The starting design is a nanobody against a DUF2000 domain-containing protein from Bacillota. It sits on a helical stretch of the target, held mostly by CDR2 with help from CDR1 and the framework. The structures and binding effects described here, however plausible, are computed predictions and have not been measured.

Target sequence: MKCIMIVDENLPTGIIANTTAALGISLASAVNGLIGKKLLDKDGRTHQGITNIPIPILTLSKEEIKVRYDELLEKQDEDIHVIGFSEIAQKSLNYDDYGVKLLGVSKSEINYLGLCLYGPKKKINKLTGNLKMLR

Starting nanobody: QVQLQESGGGLVQAGGSLRLSCAASGRTFLIYFAGWFRQAPGTEREFVAAISRKSGSTYYADSVKGRFTISIDKAKNTVYLQMNSLKPEDTAVYYCAAAVLDESDKWELYWGQGTQVTVSS

This is the structural model for those sequences.
């Protein structure tokens, strides 16, 4: 199993960071077992569990992210979890505001700041094999 | 199950006002969002306005911002659309809609039968 995130590298750094944080929270809810156990340091302090898998962050243009997301949703491959973070979500005041705005738009009107893909390693590599790492 | 009944449509002169009502019945506690859509002859149904039942947050189509106001009376399970400064291009059948999340976490969209609004010049 492999996880990757795809973002628009031209976004402000703070927006990229927020986008990946939001996607990470959604992924941890959608897929069990991604959070490791609490661990000790040599002073006996307990550190909270964090992700137990690597999460590479790759880049695409805004336009390519939308095409990729829309295609993945149409395909409905049950082996792949697809999570998108839209411009509408980023600009919303809260989740209810997000909900009413989303009702007012069609798929052609929605753009995404980032995606998260989680699934079998071969399938994820096939979808993302030539994408550039975020620097 | 949710049933929706619109009322308040009619003929009005340009610049006038109308208030549409949408009474909801049945399992109305399952409604998360309510809204209004409209359809003129020969066109696709278009979004007008939506409201969150929980918070009262609203969203409007650009074509109606500042002229139309959506509101909800939770006690009466009724959604309103106050339409001011009406224009001939607002002429359409107006449909009430309710978004319900069922017990399988699947969204369902319920529709009323529609009410005609005609704006004469």
């Amino acid at each position: 199993m492999k996880c990757i995130m795809i973002v628009d590298e031209n976004l402000p750094t703070g927006i990229i960071a927020n986008t990946t944080a939001a996607l990470g929270i959604s992924l941890a809810s959608a897929v069990n077992g991604l959070i490791g156990k609490k661990l000790l340091d040599k002073d006996g302090r307990t550190h909270q569990g964090i992700t137990n898998i690597p999460i590479p962050i790759l880049t695409l243009s805004k336009e390519e992210i939308k095409v990729r997301y829309d295609e993945l949703l149409e395909k409905q491959d049950e082996d792949i979890h697809v999570i998108g973070f839209s411009e509408i979500a980023q600009k919303s005041l809260n989740y209810d505001d997000y909900g009413v705005k989303l009702l007012g738009v069609s798929k052609s009107e929605i753009n995404y700041l980032g995606l998260c893909l989680y699934g079998p390693k071969k399938k994820i590599n096939k979808l993302t094999g030539n994408l550039k790492m975020l620097r | 199950q949710v049933q929706l009944q619109e009322s308040g449509g009619g003929l009005v002169q340009a610049g006038g006002s109308l208030r549409l009502s949408c009474a909801a019945s049945g399992r109305t506690f399952l409604i998360y969002f309510a809204g209004w859509f409209r359809q003129a002859p020969g066109t696709e149904r278009e979004f007008v306005a939506a409201i969150s039942r929980k918070s009262g947050s609203t969203y409007y189509a650009d074509s109606v911002k500042g002229r139309f106001t959506i509101s909800i009376d939770k006690a009466k399970n009724t959604v309103y659309l106050q339409m001011n400064s009406l224009k001939p291009e607002d002429t359409a059948v107006y449909y009430c809609a309710a978004a319900v999340l069922d017990e399988s976490d699947k969204w369902e969209l319920y529709w009323g039968q529609g009410t005609q609004v005609t704006v004469s010049s």

Residues are numbered sequentially along each chain, not by an antibody scheme. Binder S52 and S55 hydrogen-bond to target D96, and binder S57 rests against it. Farther along the helix, binder F33 covers target G99, V100 and L103, and binder A50 meets target V100. Binder Y59 lies over target V100, K101 and G104, and binder F47 over target L103 and G104. Each step edits the template, the best nanobody so far.

Step 1 changes F to Y at position 33, A to S at 50, S to E at 57 and Y to L at 59, and is predicted to weaken binding greatly. All four original residues touch the helix, and the variant cannot be placed reliably. A glutamate beside target D96 may be repelled, although its effect is not isolated.

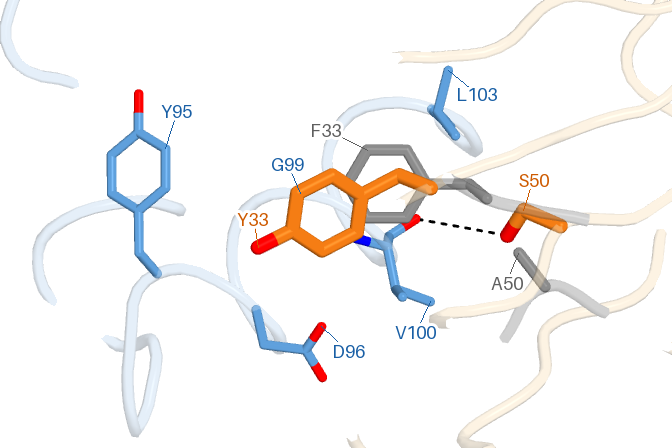
F to Y at 33 and A to S at 50 near target G99, V100 and L103, with old side chains gray, new ones orange and target residues blue. Here and below, any dashes link polar atoms that lie close in one sampled model; the text follows the consensus of the predictions, so the two can differ.

Step 2 combines S to R at position 52, S to G at 57 and Y to L at 59, for a large predicted loss. No dependable binding geometry emerges. Arginine could complement target D96 in charge, but may be too long for the space where serine bonds to it.

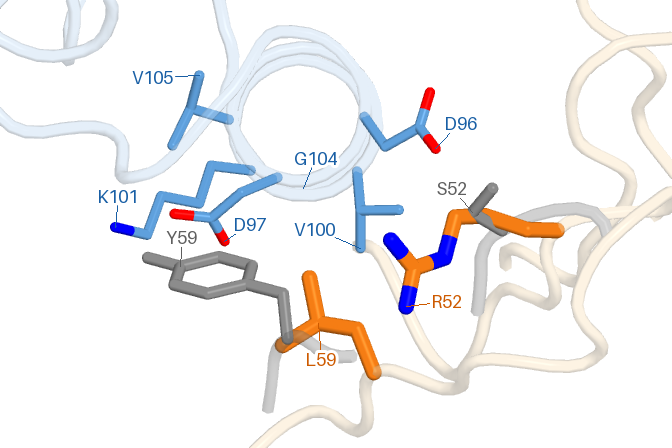
Y to L at 59 and S to R at 52, with target D96, V100 and K101.

In step 3, A to F at position 50, S to M at 52 and S to M at 57 are predicted to impair binding severely. Small residues lying against target V100 and D96 all become bulky, so crowding could explain why the nanobody's placement becomes uncertain.

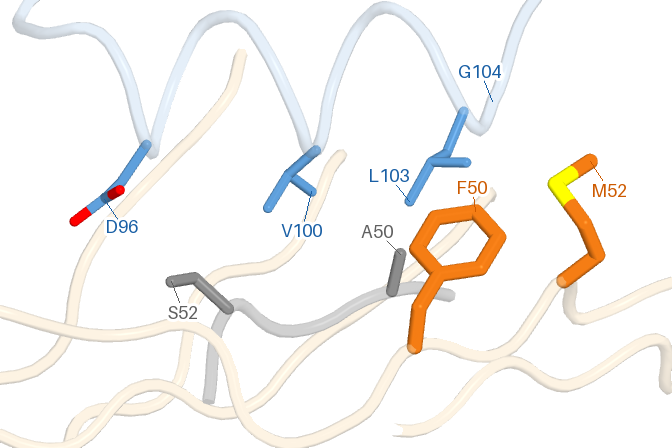
A to F at 50 and S to M at 52, with target D96 and V100.

Step 4 makes the edits F to G at position 33, I to V at 51 and Y to M at 59. The predicted loss is large, with no trustworthy model of the complex. Binder I51 only grazes target V100, so removing the two aromatic rings that cover the helix seems the likelier cause.

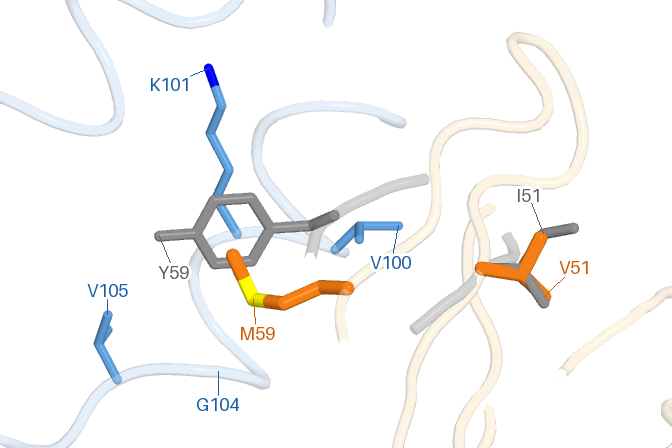
Y to M at 59 and I to V at 51, with target V100, K101 and G104.

Step 5 introduces F to Y at position 33, S to T at 52, S to N at 55 and Y to H at 59, which are predicted to weaken binding sharply. Both serines that bond to target D96 are replaced. Their substitutes can also donate hydrogen bonds, but the variant's position is too uncertain to show what fails.

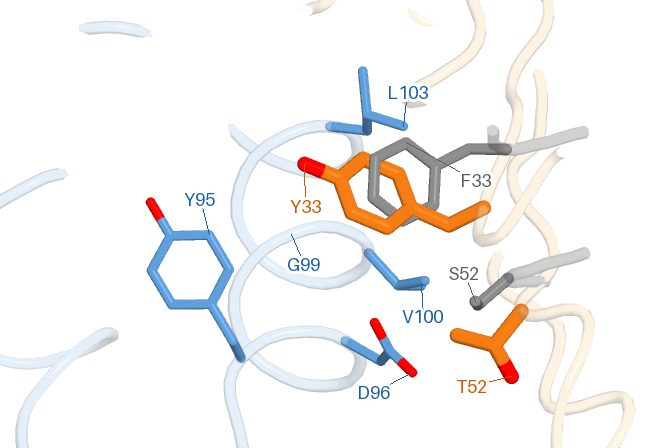
F to Y at 33 and S to T at 52, with target D96, G99 and V100.

Step 6 changes Y to K at position 32, F to Y at 33 and K to S at 54, leaving predicted binding about the same. Binder Y33 keeps the ring's contacts with target G99, V100 and L103, and position 32 stays off the interface. Binder S54 adds a hydrogen bond to target D96, yet the set brings no net benefit. The starting design remains the template.

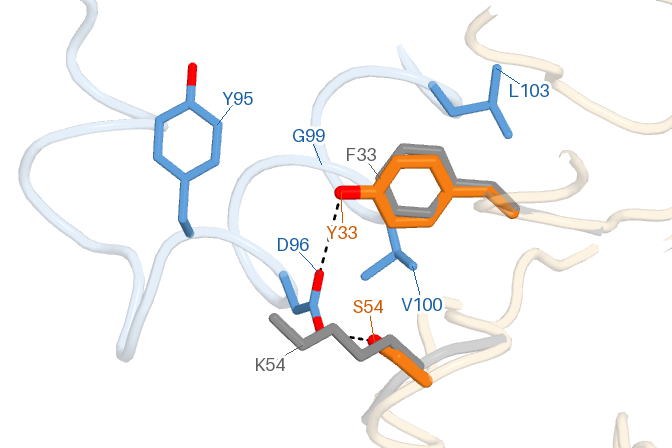
F to Y at 33 and K to S at 54, with target D96, V100 and L103.

In step 7, S to A at position 52, R to K at 53 and S to I at 57 are predicted to strengthen binding. Binder A52 gives up a hydrogen bond to target D96 but still rests on it, while binder I57 reaches both target D96 and D97. Position 53 makes no lasting contact, and binder Y59 loses touch with target G104. The broader packing of isoleucine may outweigh these losses. All three edits enter the template.

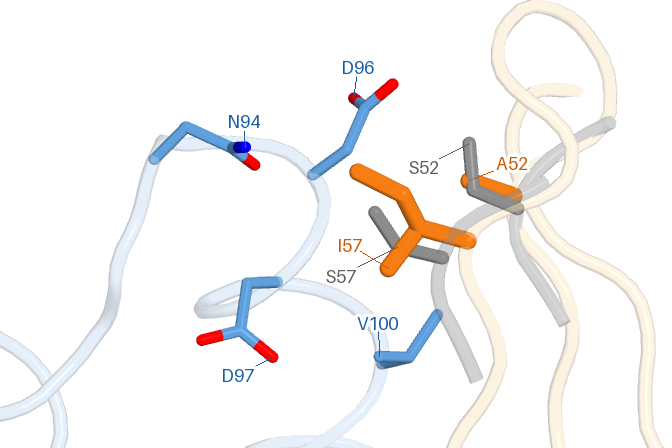
S to I at 57 and S to A at 52, with target N94, D96 and D97.

Step 8 brings Y to E at position 32, K to S at 54 and W to L at 107, for a predicted gain. Binder S54 just brushes target D96, where lysine had no regular contact, and positions 32 and 107 have no stable partner before or after. The contacts do little to explain the gain. This variant becomes the template.

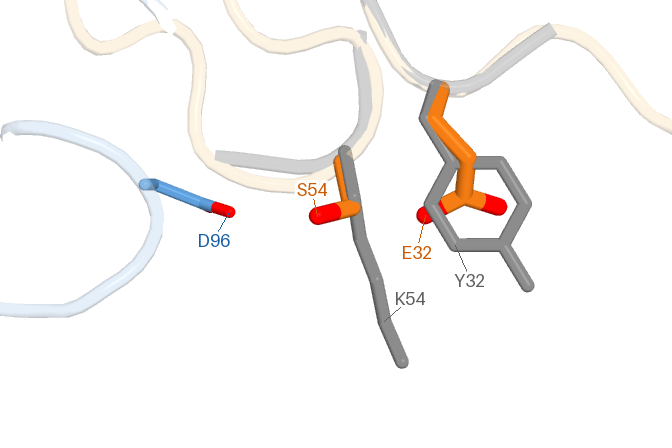
K to S at 54 and Y to E at 32, with target D96.

Step 9 changes F to N at position 33, T to F at 58 and Y to E at 59, and is predicted to impair binding greatly. In the template, F33 spans target D96, G99, V100 and L103, and Y59 covers target V100 and K101. The variant finds no reliable placement, perhaps because two polar replacements leave too little nonpolar cover for the helix.

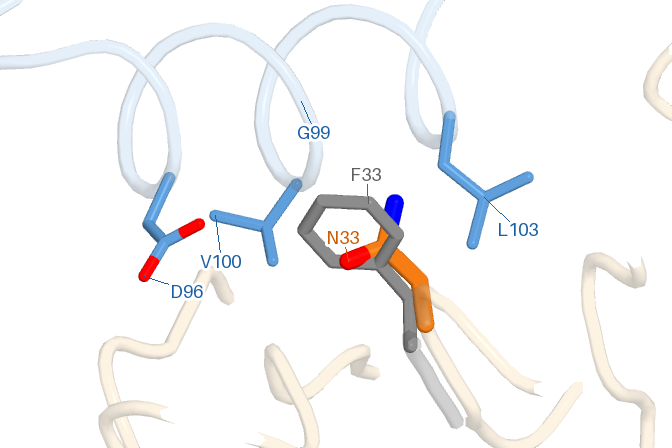
F to N at 33, with target D96, G99, V100 and L103.

Step 10 joins F to I at position 33, A to L at 52, S to L at 55 and I to S at 57. A large predicted loss follows, and the binding geometry is unresolved. Leucine's side chain cannot reproduce the hydrogen bond from binder S55 to target D96, and two leucines may crowd that carboxylate.

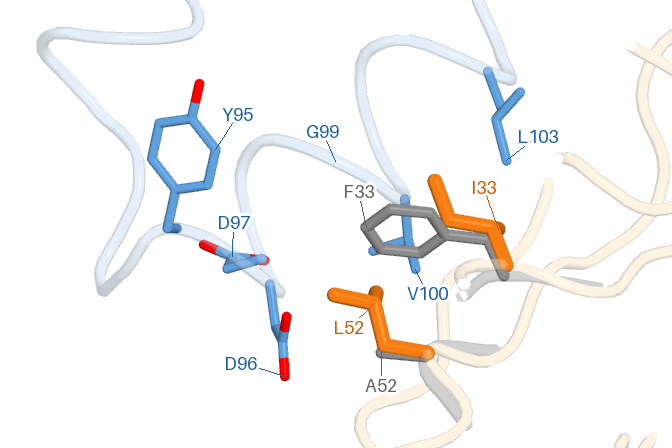
F to I at 33 and A to L at 52, laid onto the template's pose, with target D96, V100 and L103.

In step 11, F to Y at position 33, K to R at 53 and S to G at 104 are predicted to weaken binding. Binder Y33 gains a hydrogen bond to target D96, but both it and binder F47 lose target L103, while binder F37 now meets target L103 and G104. The other edited positions stay off the interface. The new bond may come at the cost of shifted packing, and the template is retained.

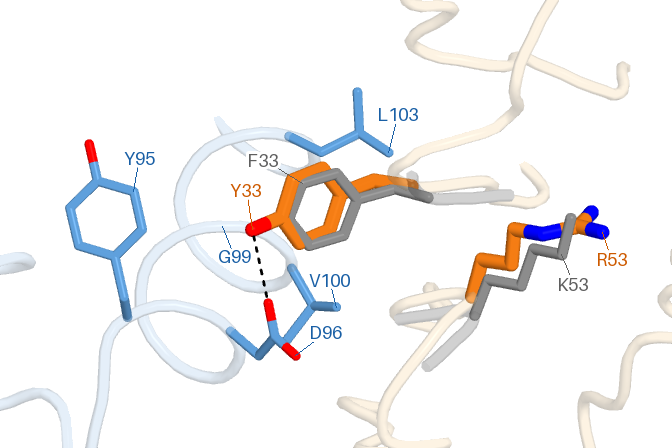
F to Y at 33 and K to R at 53, with target D96, V100 and L103.

Step 12 changes F to R at position 33, S to R at 54, I to K at 57 and Y to W at 59, giving a large predicted loss. No convincing complex forms in the model. Positive charges might seem suited to target D96 and D97, but here they replace the nonpolar packing of binder F33 and I57, which may matter more.

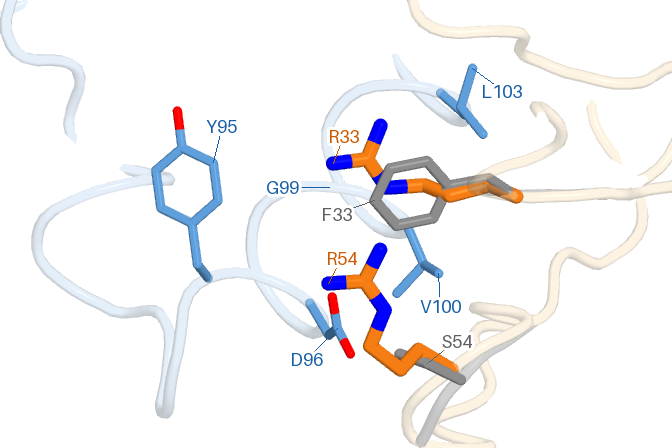
F to R at 33 and S to R at 54, laid onto the template's pose, with target D96, G99 and V100.

Step 13, with A to F at position 50, S to L at 55 and I to W at 57, is predicted to impair binding severely. The variant cannot be positioned with confidence. A ring may not fit where alanine meets target V100, and binder position 55 loses the hydroxyl that bonds to target D96.

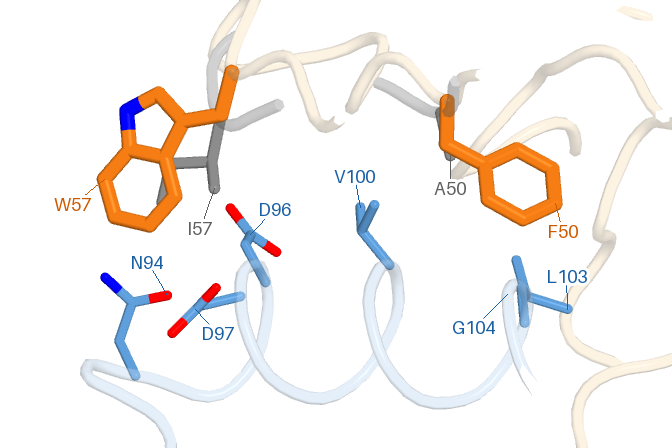
I to W at 57 and A to F at 50, with target D96, D97 and V100.

Step 14 makes the edits F to E at position 29, Y to N at 59, S to G at 104 and E to K at 108, and is predicted to improve binding. Binder N59 keeps the contacts with target V100 and K101 and adds a hydrogen bond to the V100 backbone, which its short amide seems well placed to reach. The other three positions have no persistent target contact, although they may contribute indirectly. All four edits pass into the template.

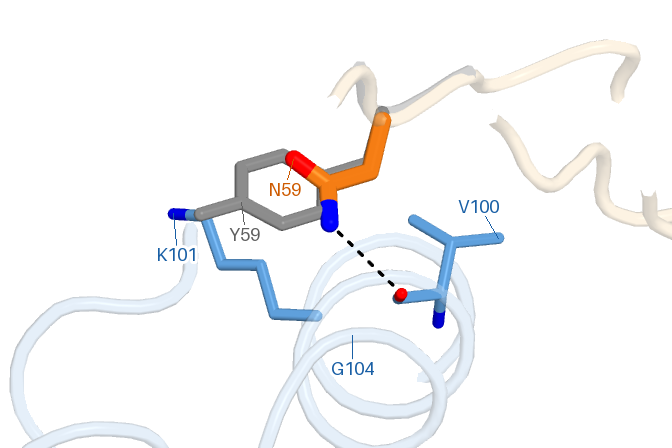
Y to N at 59, with target V100, K101 and G104.

In step 15, F to Y at position 33, S to H at 54, S to N at 55 and N to M at 59 produce a large predicted loss. The template's S54 now hydrogen-bonds to target D96, whereas histidine only skims it, and binder I57 also loses that contact. Binder M59 preserves the packing but not the bond to the target V100 backbone. Since binder Y33 keeps its contacts and N55 still bonds to target D96, the two missing hydrogen bonds are a plausible cause.

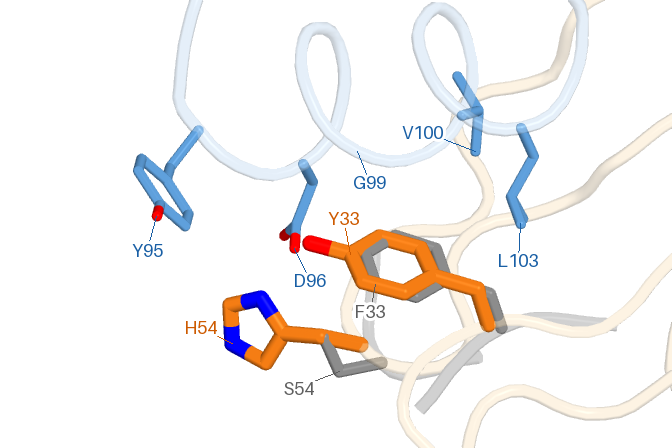
F to Y at 33 and S to H at 54, with target D96, V100 and L103.

Step 16 changes F to W at position 33, A to G at 50 and I to R at 57, and is predicted to weaken binding greatly, leaving no well-defined placement. Glycine removes the methyl group that now touches target V100 and L103, while tryptophan and arginine may fit poorly where phenylalanine and isoleucine lie on the helix.

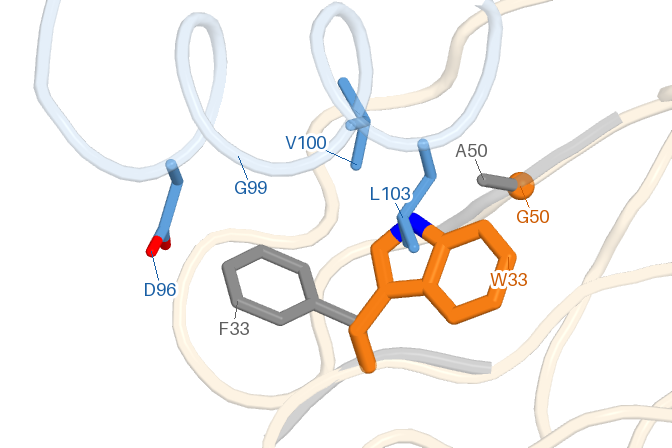
F to W at 33 and A to G at 50, laid onto the template's pose, with target G99, V100 and L103.

Step 17 combines I to F at position 57, T to V at 58 and N to F at 59, for a predicted loss. Binder F57 touches target N94 as well as D96 and D97, and position 58 remains marginal. Binder F59 still covers target V100 and K101 but lacks the backbone hydrogen bond, which the extra packing apparently does not replace. The template is unchanged.

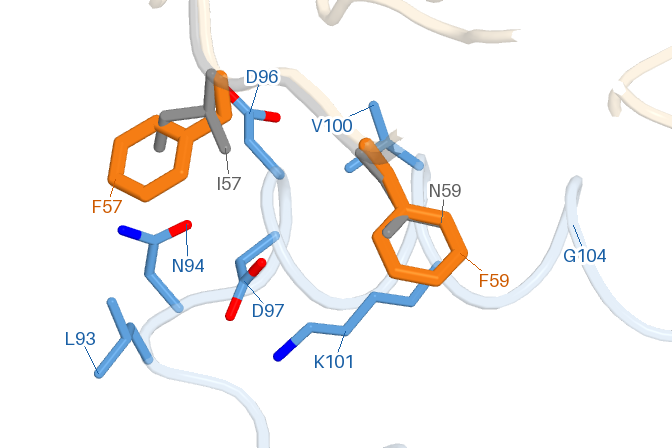
I to F at 57 and N to F at 59, with target N94, D96, D97, V100 and K101.

The best design is the template from step 14, which carries the edits of steps 7, 8 and 14. It shows a large predicted gain over the start, and its interface is modelled with confidence.

Final nanobody: QVQLQESGGGLVQAGGSLRLSCAASGRTELIEFAGWFRQAPGTEREFVAAIAKSSGITNYADSVKGRFTISIDKAKNTVYLQMNSLKPEDTAVYYCAAAVLDEGDKLKLYWGQGTQVTVSS

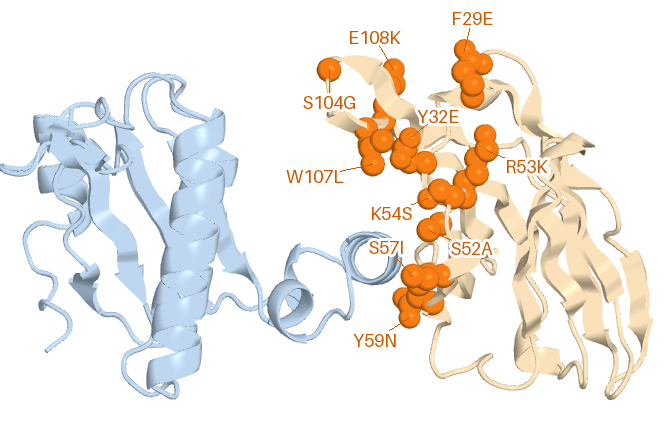
The whole final complex, with the target pale blue, the binder pale orange and side chains that differ from the start as orange spheres.

For this target, the predictions favor compact side chains around target D96 and nonpolar cover over the helix beyond it. Binder S54 and S55 supply hydrogen bonds to D96, binder A52 fits close against it, and binder I57 spans it and target D97. Phenylalanine at binder positions 33 and 47, with alanine at 50, covers target G99, V100, L103 and G104. Asparagine at binder position 59 combines packing with a bond to the target V100 backbone.

The predictions disfavor bulk at binder positions 50, 52 and 55, charge at 57, loss of the ring at 33, and nonpolar replacements for N59. Tyrosine at 33 can be accommodated but appears in no improved variant. Because every step changes several residues, these preferences are inferred from combinations and not established for any single edit.